# Interface edits in a minibinder against a Fur family regulator

## The starting interface

The starting design was a 70-residue helical minibinder, modelled against a Fur family transcriptional regulator from Bacillota.

Target sequence: MTQLSKYEAMIVKSGSKLTKQRKQILKVIVDHSDEHFSAETLYDLVRHIDSSIGIATVYRTLELFEKLKIVRNVKIKNDGVNYYDVIDLDEQNHFHHHLICTTCNRIIEIADELESYEAFIKEKYGFNVTDHDLTLYGTCASCQESKEC

Starting binder sequence: SPFSFEMVSENALAILDHPERHDYDQVNDMVMFLERIIENSTSFSDGQKEIFRIYLARVIALRDKIRAQQ

Co-folded model of the target and the binder:
Amino acid sequence: MTQLSKYEAMIVKSGSKLTKQRKQILKVIVDHSDEHFSAETLYDLVRHIDSSIGIATVYRTLELFEKLKIVRNVKIKNDGVNYYDVIDLDEQNHFHHHLICTTCNRIIEIADELESYEAFIKEKYGFNVTDHDLTLYGTCASCQESKEC
Amino acid sequence: SPFSFEMVSENALAILDHPERHDYDQVNDMVMFLERIIENSTSFSDGQKEIFRIYLARVIALRDKIRAQQ
Repeated sequence: MTQLSKYEAMIVKSGSKLTKQRKQILKVIVDHSDEHFSAETLYDLVRHIDSSIGIATVYRTLELFEKLKIVRNVKIKNDGVNYYDVIDLDEQNHFHHHLICTTCNRIIEIADELESYEAFIKEKYGFNVTDHDLTLYGTCASCQESKEC
Repeated sequence: SPFSFEMVSENALAILDHPERHDYDQVNDMVMFLERIIENSTSFSDGQKEIFRIYLARVIALRDKIRAQQ
């Protein structure tokens, strides 16, 4: 089963309608799965593929995908814009690993290095870790080098 | 709202001016979107929201017409 078809199955199992336009939006999201996007940037991408896709459909589809845990909202600076990235089905309980630069508000995805720590926790405490969330706040290398604070 | 007044208006009018090019799901998406931004958005003036309410009433009427034909 492809990763795209796994997301499609999630939508159908939820009782939501998998319309042609939702399929197209989903494909664009999956094809850009290593990026953060807003509703506006997603709209710009999808309208080049199908000009009949309107902003309402993009907005409603993102709301649905967030509810279904296909995408997650990523908080950055207070510009009033919501950003999203795709949730990887194979690593769903480990995908919440971000560095946030408090100077420039850049979000940096980092590798999930907590698997060995989860194994340590299981061995030491007999605790079976099912989910975790790691967000670290600090200053990125660029902001340190520029001395702009 | 992530979209400007002009973008929302153009998209609503595209549906209203060319209803034959839009299916029930697209029209319903616009209804729910307009409802949400009228209720929750702080980005639009009261006058702009009043225009959106006019669009909303017309898009609801279109949705209901399409549903009655199915």

The binder's N-terminal loop and first helix lay against target Ala39, Glu40, Tyr43 and Ile55. Its second helix ran along the target helix bearing Ile55, Ala56, Thr57, Tyr59, Arg60 and Glu63, and also reached target Lys17, Thr19, Gln21, Arg22 and Ser52.

All structures and outcomes described here were computed, and none was measured. Each design was compared with its parent, the best design up to that point, and edits were carried forward only where stated.

## The second helix and the N-terminal segment

The first design changed binder Asp29 to Glu and Phe33 to Met. Asp29 had formed salt bridges with target Arg22 and Arg60, hydrogen-bonded to Thr57 and touched Ala56, while Phe33 had rested against target Ile55, Ala56 and Tyr59. Set against the parent, the variant showed far inferior predicted binding. It could not be placed reliably on the target. The longer glutamate may have overshot its partners, or methionine may have replaced the flat ring poorly.

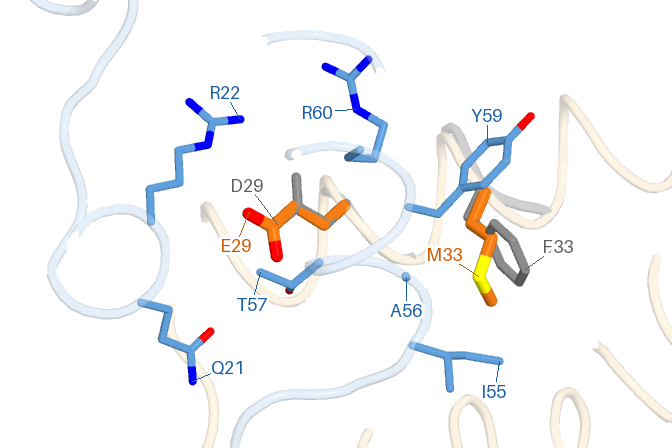
Asp29 to Glu and Phe33 to Met, laid onto the parent's pose, with old side chains gray, new ones orange, and target residues including Arg22, Thr57, Tyr59 and Arg60 blue. Here and below, any dashes link polar atoms that lie close in one sampled model; the description keeps to bonds found in a majority of the models.

At the same polar and hydrophobic contacts, another design changed binder Asp29 to Pro and Phe33 to Gly. If these edits went ahead, the parent was expected to be much the better binder. No dependable binding mode emerged. Both replacements tend to destabilize helices, which probably compounded the loss of the original side chains.

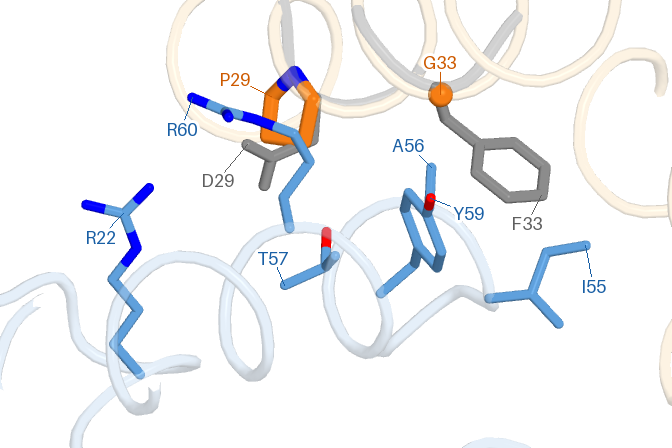
Asp29 to Pro and Phe33 to Gly, laid onto the parent's pose near target Arg22, Ile55, Tyr59 and Arg60.

Binder Asp29 to Tyr was paired with Arg36 to Lys, altering the partners of the target arginines and of target Glu63, respectively. Owing to these edits, the modelled interaction was severely undermined. The binder's position was uncertain. Lysine kept the positive charge, but a bulky, neutral tyrosine plausibly fitted badly at the aspartate's site.

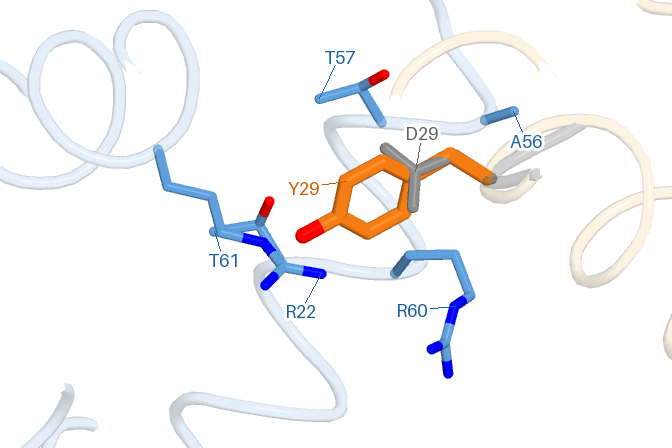
Asp29 to Tyr, laid onto the parent's pose near target Arg22, Thr57 and Arg60.

The next edits were binder Phe3 to Ala and Asn11 to Thr. Phe3 had sat among target Ala39, Glu40, Tyr43 and Ile55, and Asn11 had hydrogen-bonded to the Ile55 backbone. Introducing the pair sharply lowered predicted affinity and left no trustworthy pose. Alanine would cover little of the ring's footprint, and threonine might not reach the backbone.

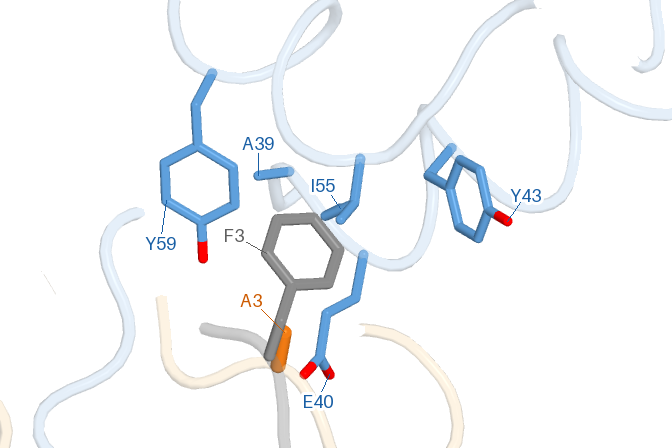
Phe3 to Ala, with target Ala39, Glu40, Tyr43 and Ile55.

Binder Phe3 to Tyr, beside target Tyr43, was combined with Asp29 to Tyr, beside the target arginines. Compared with the parent, this variant's computed binding was far poorer. Its contacts could not be assigned. Losing the aspartate was a plausible cause, although the added hydroxyl at position 3 could also have contributed.

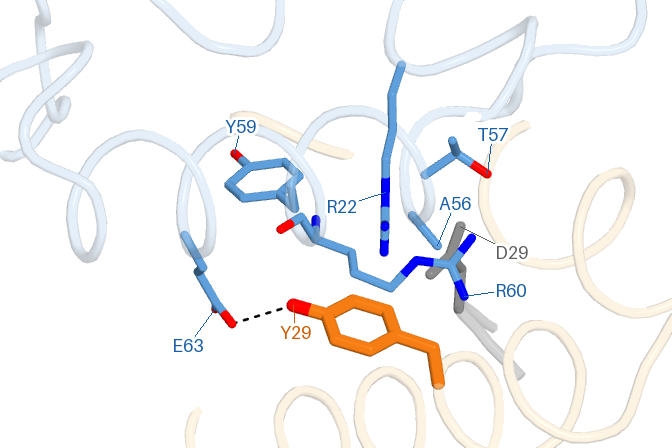
Asp29 to Tyr, with target Arg22, Ala56, Thr57 and Arg60.

Binder Pro2 to Lys and Met7 to Trp replaced residues that had touched target Ala39 and Tyr43, respectively. With these edits made, the parent was predicted to remain the better binder. The variant found no well-defined placement. Removing proline may have loosened the loop, and tryptophan may have crowded its neighbors.

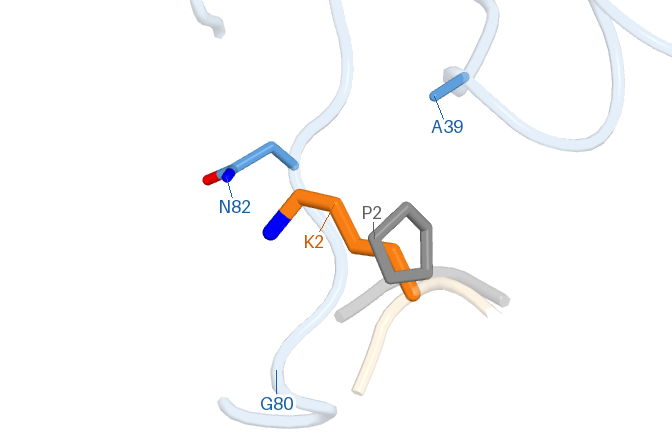
Pro2 to Lys, laid onto the parent's pose near target Ala39, Gly80 and Asn82.

Binder Asp29 to Thr and Phe33 to Leu revisited the contacts around target Thr57 and Tyr59. As a result, the predicted interaction was greatly weakened. The complex's geometry was unresolved. Threonine can hydrogen-bond but lacks charge, and leucine is hydrophobic but lacks a ring, so each may have preserved too little of the original chemistry.

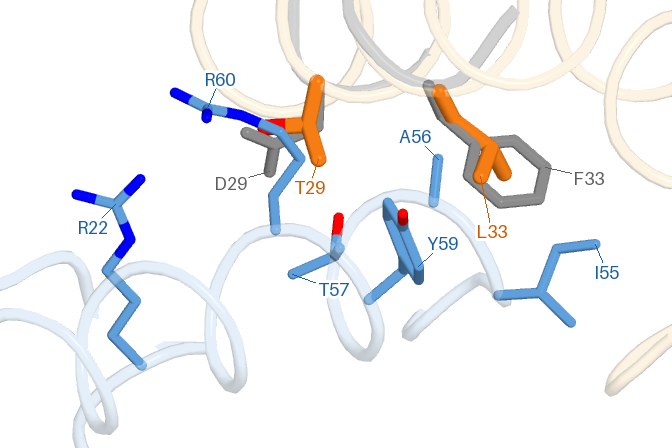
Asp29 to Thr and Phe33 to Leu, laid onto the parent's pose near target Arg22, Thr57, Tyr59 and Arg60.

## Around target Ser52, Ile55 and Arg60

Binder His22 to Tyr altered a loop residue with no steady target contact, and Phe33 to Tyr altered the ring lying on target Ile55, Ala56 and Tyr59. Introducing both raised predicted affinity, and this design became the parent. Tyr22 reached target Ser52, while Tyr33 kept the ring's partners. Binder Pro2 also gained contact with target Tyr59, Met7 with target Ile55, and Gln26 added a hydrogen bond to target Ser52. The broader interface probably helped, but neither edit could be credited alone.

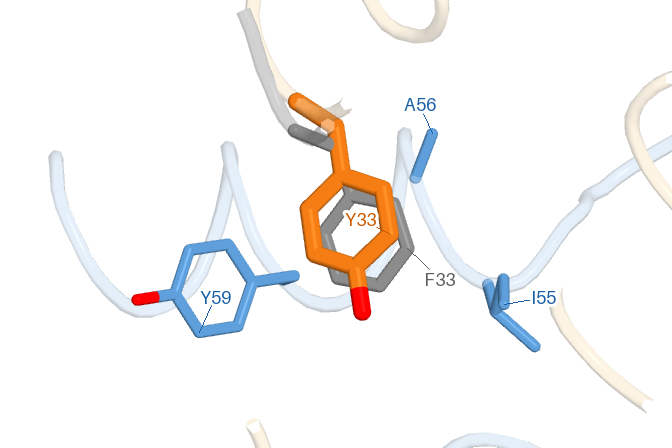
Phe33 to Tyr, with target Ile55, Ala56 and Tyr59.

Binder Val8 to Ile was joined by Asp25 to Trp. Val8 had touched target Ile55, and Asp25 had lain against target Thr19 and formed a salt bridge with Lys17. Against the parent, modelled binding proved inferior. Ile8 only grazed its partner, and Trp25 kept both neighbors without the salt bridge. Also lost were the binder Pro2 contact with target Ala39, the added Gln26 hydrogen bond and the Asp29 bridge to target Arg60. Replacing an acid beside a lysine with a bulky ring was the likelier cause.

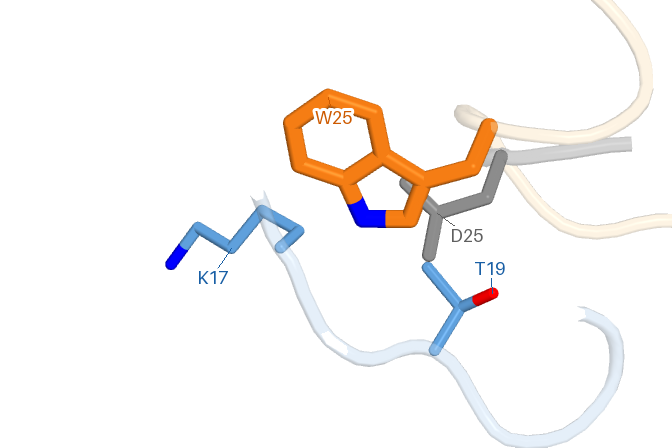
Asp25 to Trp, with target Lys17 and Thr19.

A single edit, binder Tyr33 to Val, replaced the ring on target Ile55, Ala56 and Tyr59. If it went ahead, the parent was expected to bind better. Valine touched only target Ala56 and Arg60, and binder Pro2 and Phe3 lost contact with target Ala39 and Tyr43, respectively. A short, branched side chain apparently could not span this surface.

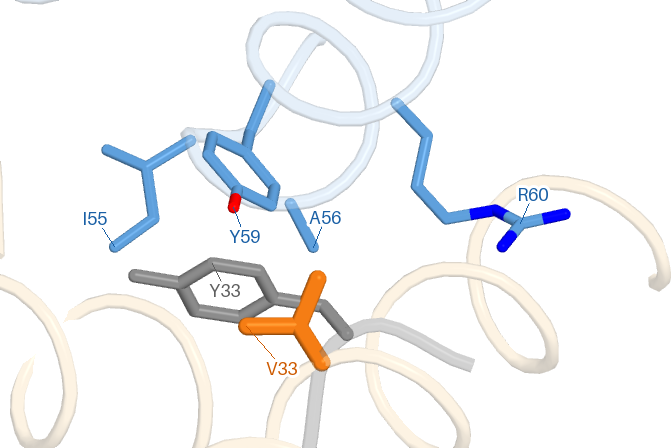
Tyr33 to Val, with target Ile55, Ala56, Tyr59 and Arg60.

Binder Val8 to Ile was next paired with Met32 to Glu, at contacts with target Ile55 and Arg60, respectively. Under these edits, the predicted strength of the interaction was essentially undisturbed. Both contacts persisted, and Glu32 formed a salt bridge with Arg60. Binder Asp29 lost its own bridge to that arginine, however, and Gln26 lost its added hydrogen bond, suggesting an exchange with no net gain.

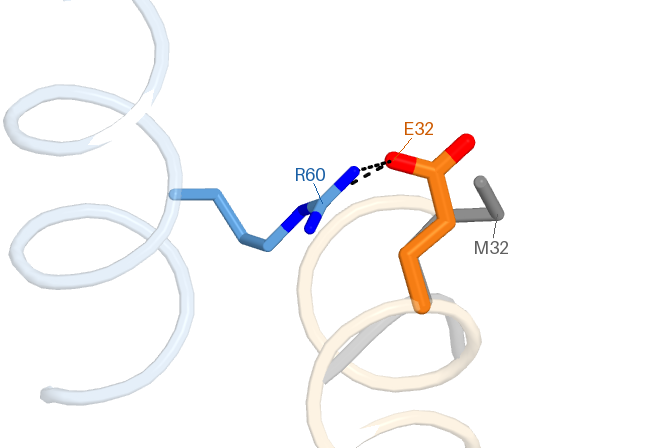
Met32 to Glu, with target Arg60.

Binder Val8 to Ile, facing target Ile55, was then made alone. Introducing it kept predicted affinity about the same. Ile8 held the contact while binder Met7 lost its own with Ile55, so the extra carbon seemed merely to redistribute the packing.

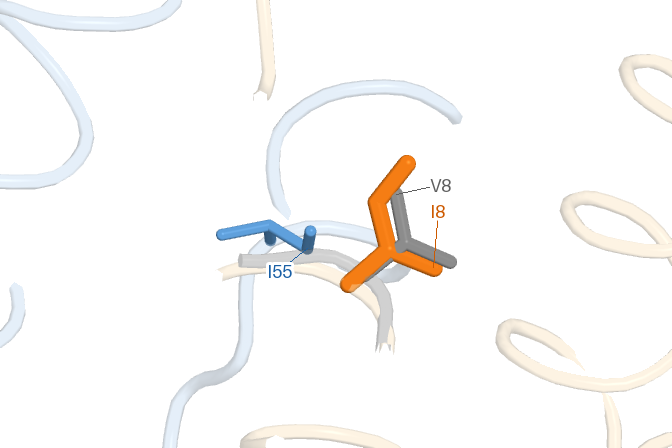
Val8 to Ile, with target Ile55.

## The rim of the second helix

Binder Tyr24 to Glu changed a residue with no persistent target contact. Set against the parent, the variant showed superior predicted binding, and the edit was carried forward. Glu24 made no steady contact either, so contacts did not explain the gain. Longer-range attraction to the target's basic residues was one possibility.

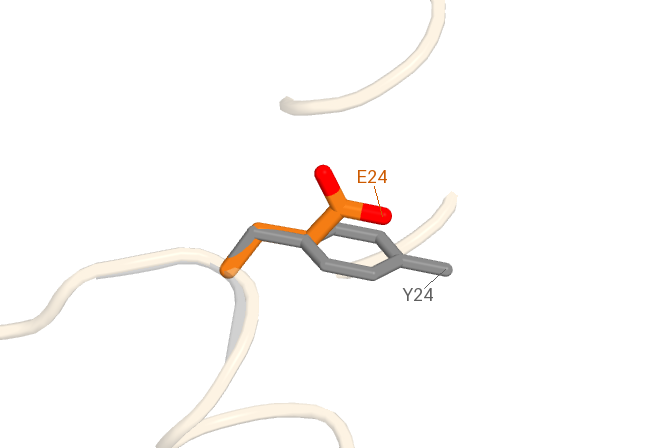
Tyr24 to Glu, with no target residue close enough to be drawn.

Binder Arg36 to Asp was combined with Asp46 to Glu. Arg36 had formed a salt bridge with target Glu63 but also lay near the like-charged target Arg60; Asp46, in the third helix, had no steady contact. With these edits made, the parent was predicted to be outperformed, and both were kept. Asp36 sat near the like-charged Glu63, and Glu46 remained off the interface. Relief of repulsion from Arg60 may have helped, but the contacts gave no clear explanation, and the edits were not separated.

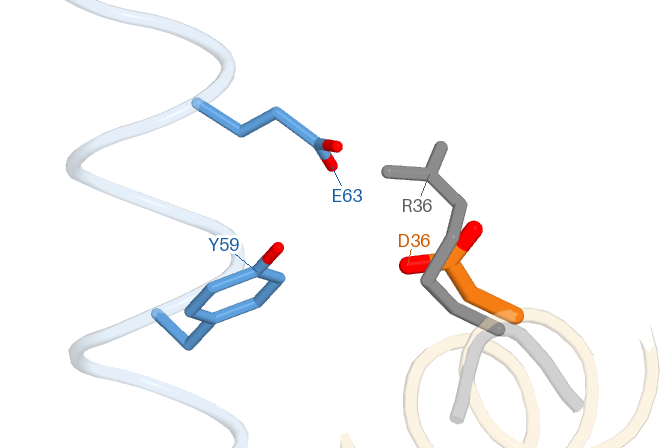
Arg36 to Asp, with target Tyr59 and Glu63.

## The first helix and its flanking loops

Binder Val8 to Ile, again at target Ile55, was paired with His18 to Asn, at a loop position without steady contact. The edits left modelled binding about as strong as before. Ile8 still met Ile55, binder Tyr33 no longer did, and Asn18 gained no partner. As with the single edit, isoleucine may simply have taken over a neighbor's contact.

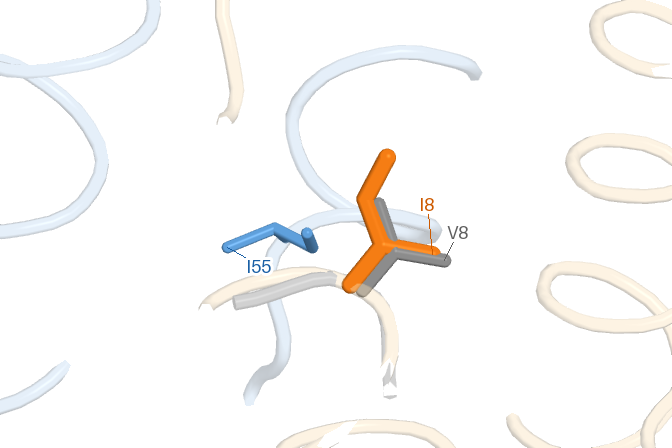
Val8 to Ile, beside target Ile55.

The following edits were binder Asn11 to Phe and Arg21 to Lys. Asn11 had hydrogen-bonded to the target Ile55 backbone, while Arg21 had only brushed target Ser52. Introducing them greatly lowered predicted affinity, and no reliable pose was obtained. Phenylalanine's side chain cannot make that hydrogen bond and needs more room, making it the more probable cause.

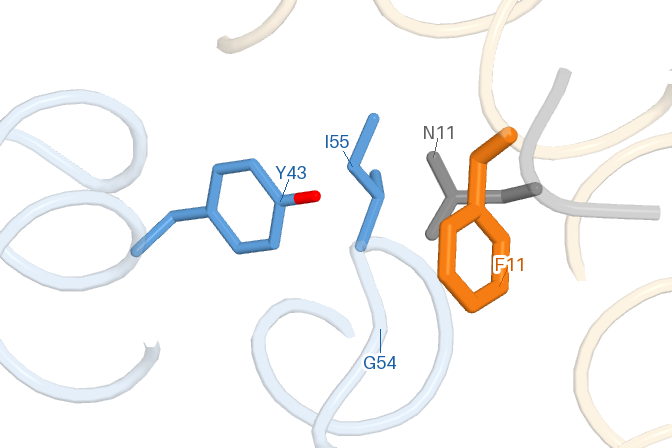
Asn11 to Phe, with target Tyr43, Gly54 and Ile55.

Binder Phe3 to Val, made alone, replaced the ring among target Ala39, Glu40, Tyr43 and Ile55. Compared with the parent, computed binding was far inferior. Val3 touched target Ile55 and Tyr59, and its backbone hydrogen-bonded to Glu40, but it missed Ala39 and Tyr43. Binder Pro2 and Val8 also lost their contacts, suggesting that the ring had seated the whole N-terminal segment.

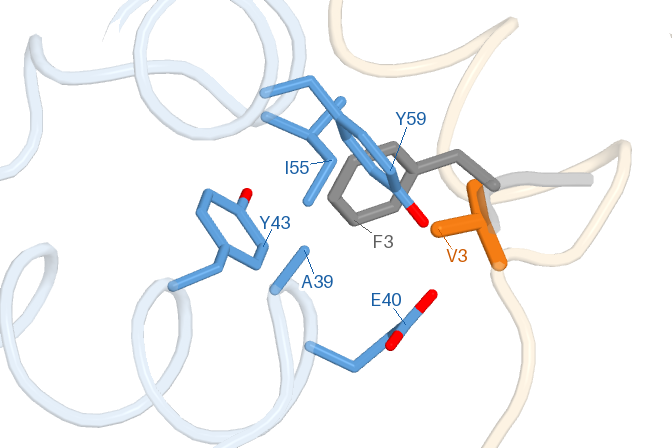
Phe3 to Val, with target Ala39, Glu40, Tyr43, Ile55 and Tyr59.

Binder Met7 to Phe came with Asp23 to Ser. Met7 had lain against target Tyr43 and Ile55, and Asp23 had hydrogen-bonded to target Gln21. Owing to these edits, the predicted interaction was badly undermined. The binder shifted: Phe7 additionally reached target Glu40, binder Ser4 hydrogen-bonded to that residue, and Phe3 met target Tyr59. Meanwhile Ser23 had no steady partner, and binder Val8 and Asn11 left target Ile55. The new contacts apparently could not offset these losses, which included the Asn11 hydrogen bond.

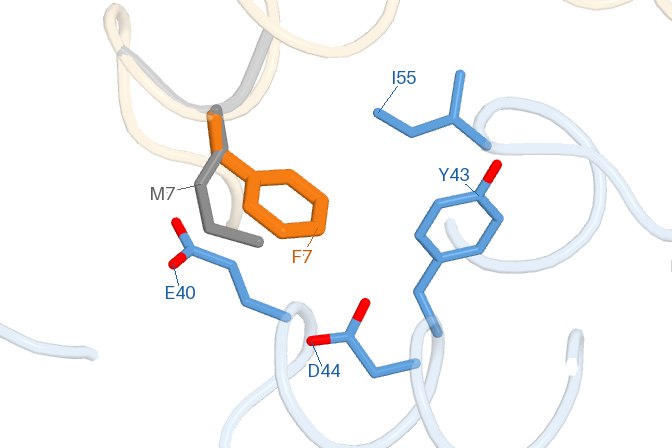
Met7 to Phe, with the parent laid onto the new pose near target Glu40, Tyr43, Asp44 and Ile55.

Binder Phe3 to Tyr and Asp23 to Leu altered the ring beside target Tyr43 and the hydrogen-bond partner of target Gln21. If both went ahead, the parent was expected to be by far the better binder. The variant's placement was uncertain. Leucine's side chain cannot hydrogen-bond, and the tyrosine hydroxyl may have been hard to accommodate, but their effects could not be distinguished.

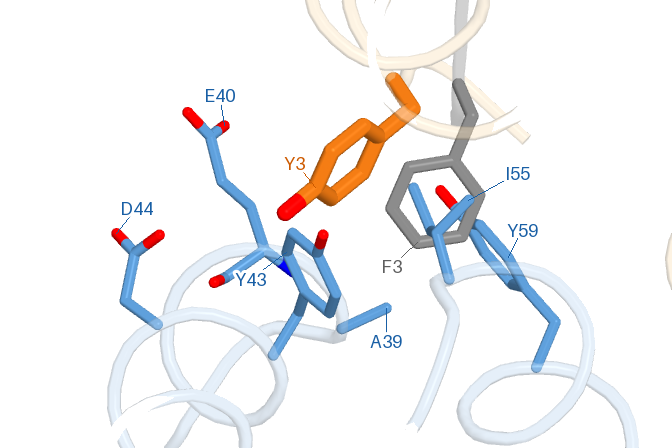
Phe3 to Tyr, with target Ala39, Glu40, Tyr43, Asp44, Ile55 and Tyr59.

## The whole interface

The best design overall carried His22 to Tyr, Tyr24 to Glu, Phe33 to Tyr, Arg36 to Asp and Asp46 to Glu. It was predicted to bind far better than the starting design, with a confidently modelled interface.

Final binder sequence: SPFSFEMVSENALAILDHPERYDEDQVNDMVMYLEDIIENSTSFSEGQKEIFRIYLARVIALRDKIRAQQ

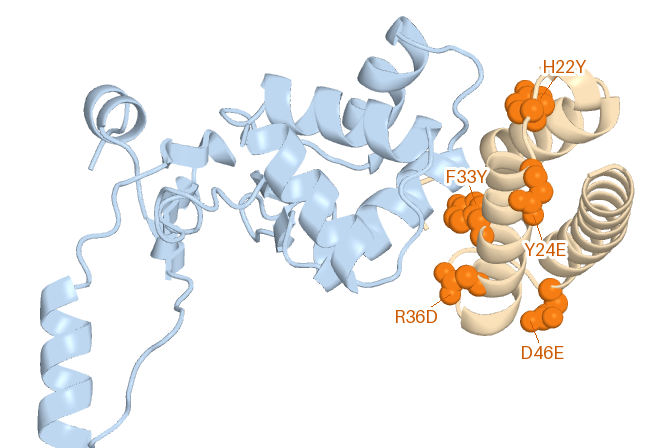
The final complex, with the target pale blue, the binder pale orange, and side chains that differ from the start as orange spheres.

The predictions favored hydrophobic coverage of the target surface around Tyr43, Ile55, Ala56 and Tyr59. Aromatic rings at binder positions 3 and 33 supplied it, supported by Pro2, Met7, Val8 and Met30. Valine at either ring position lowered predicted affinity, especially at position 3. Tyrosine was accepted at 33, whereas both paired designs with tyrosine at 3 fared poorly. Isoleucine at 8 offered no advantage.

Around this patch, the favored designs kept short polar side chains: binder Asn11 for the target Ile55 backbone, Asp23 for target Gln21, Asp25 for target Lys17 and Asp29 for target Thr57. Every design replacing one fared worse, though each also carried a second edit. Asp29 no longer showed its salt bridges in the final model, so its size and hydrogen bond may have mattered as much as its charge.

At the rim, the predictions favored glutamate at binder position 24 and, within paired edits, tyrosine at 22 and aspartate at 36. They argued against trading the aromatic rings for small residues, putting bulky hydrophobic groups in place of the short polar contacts, or placing helix breakers in the second helix.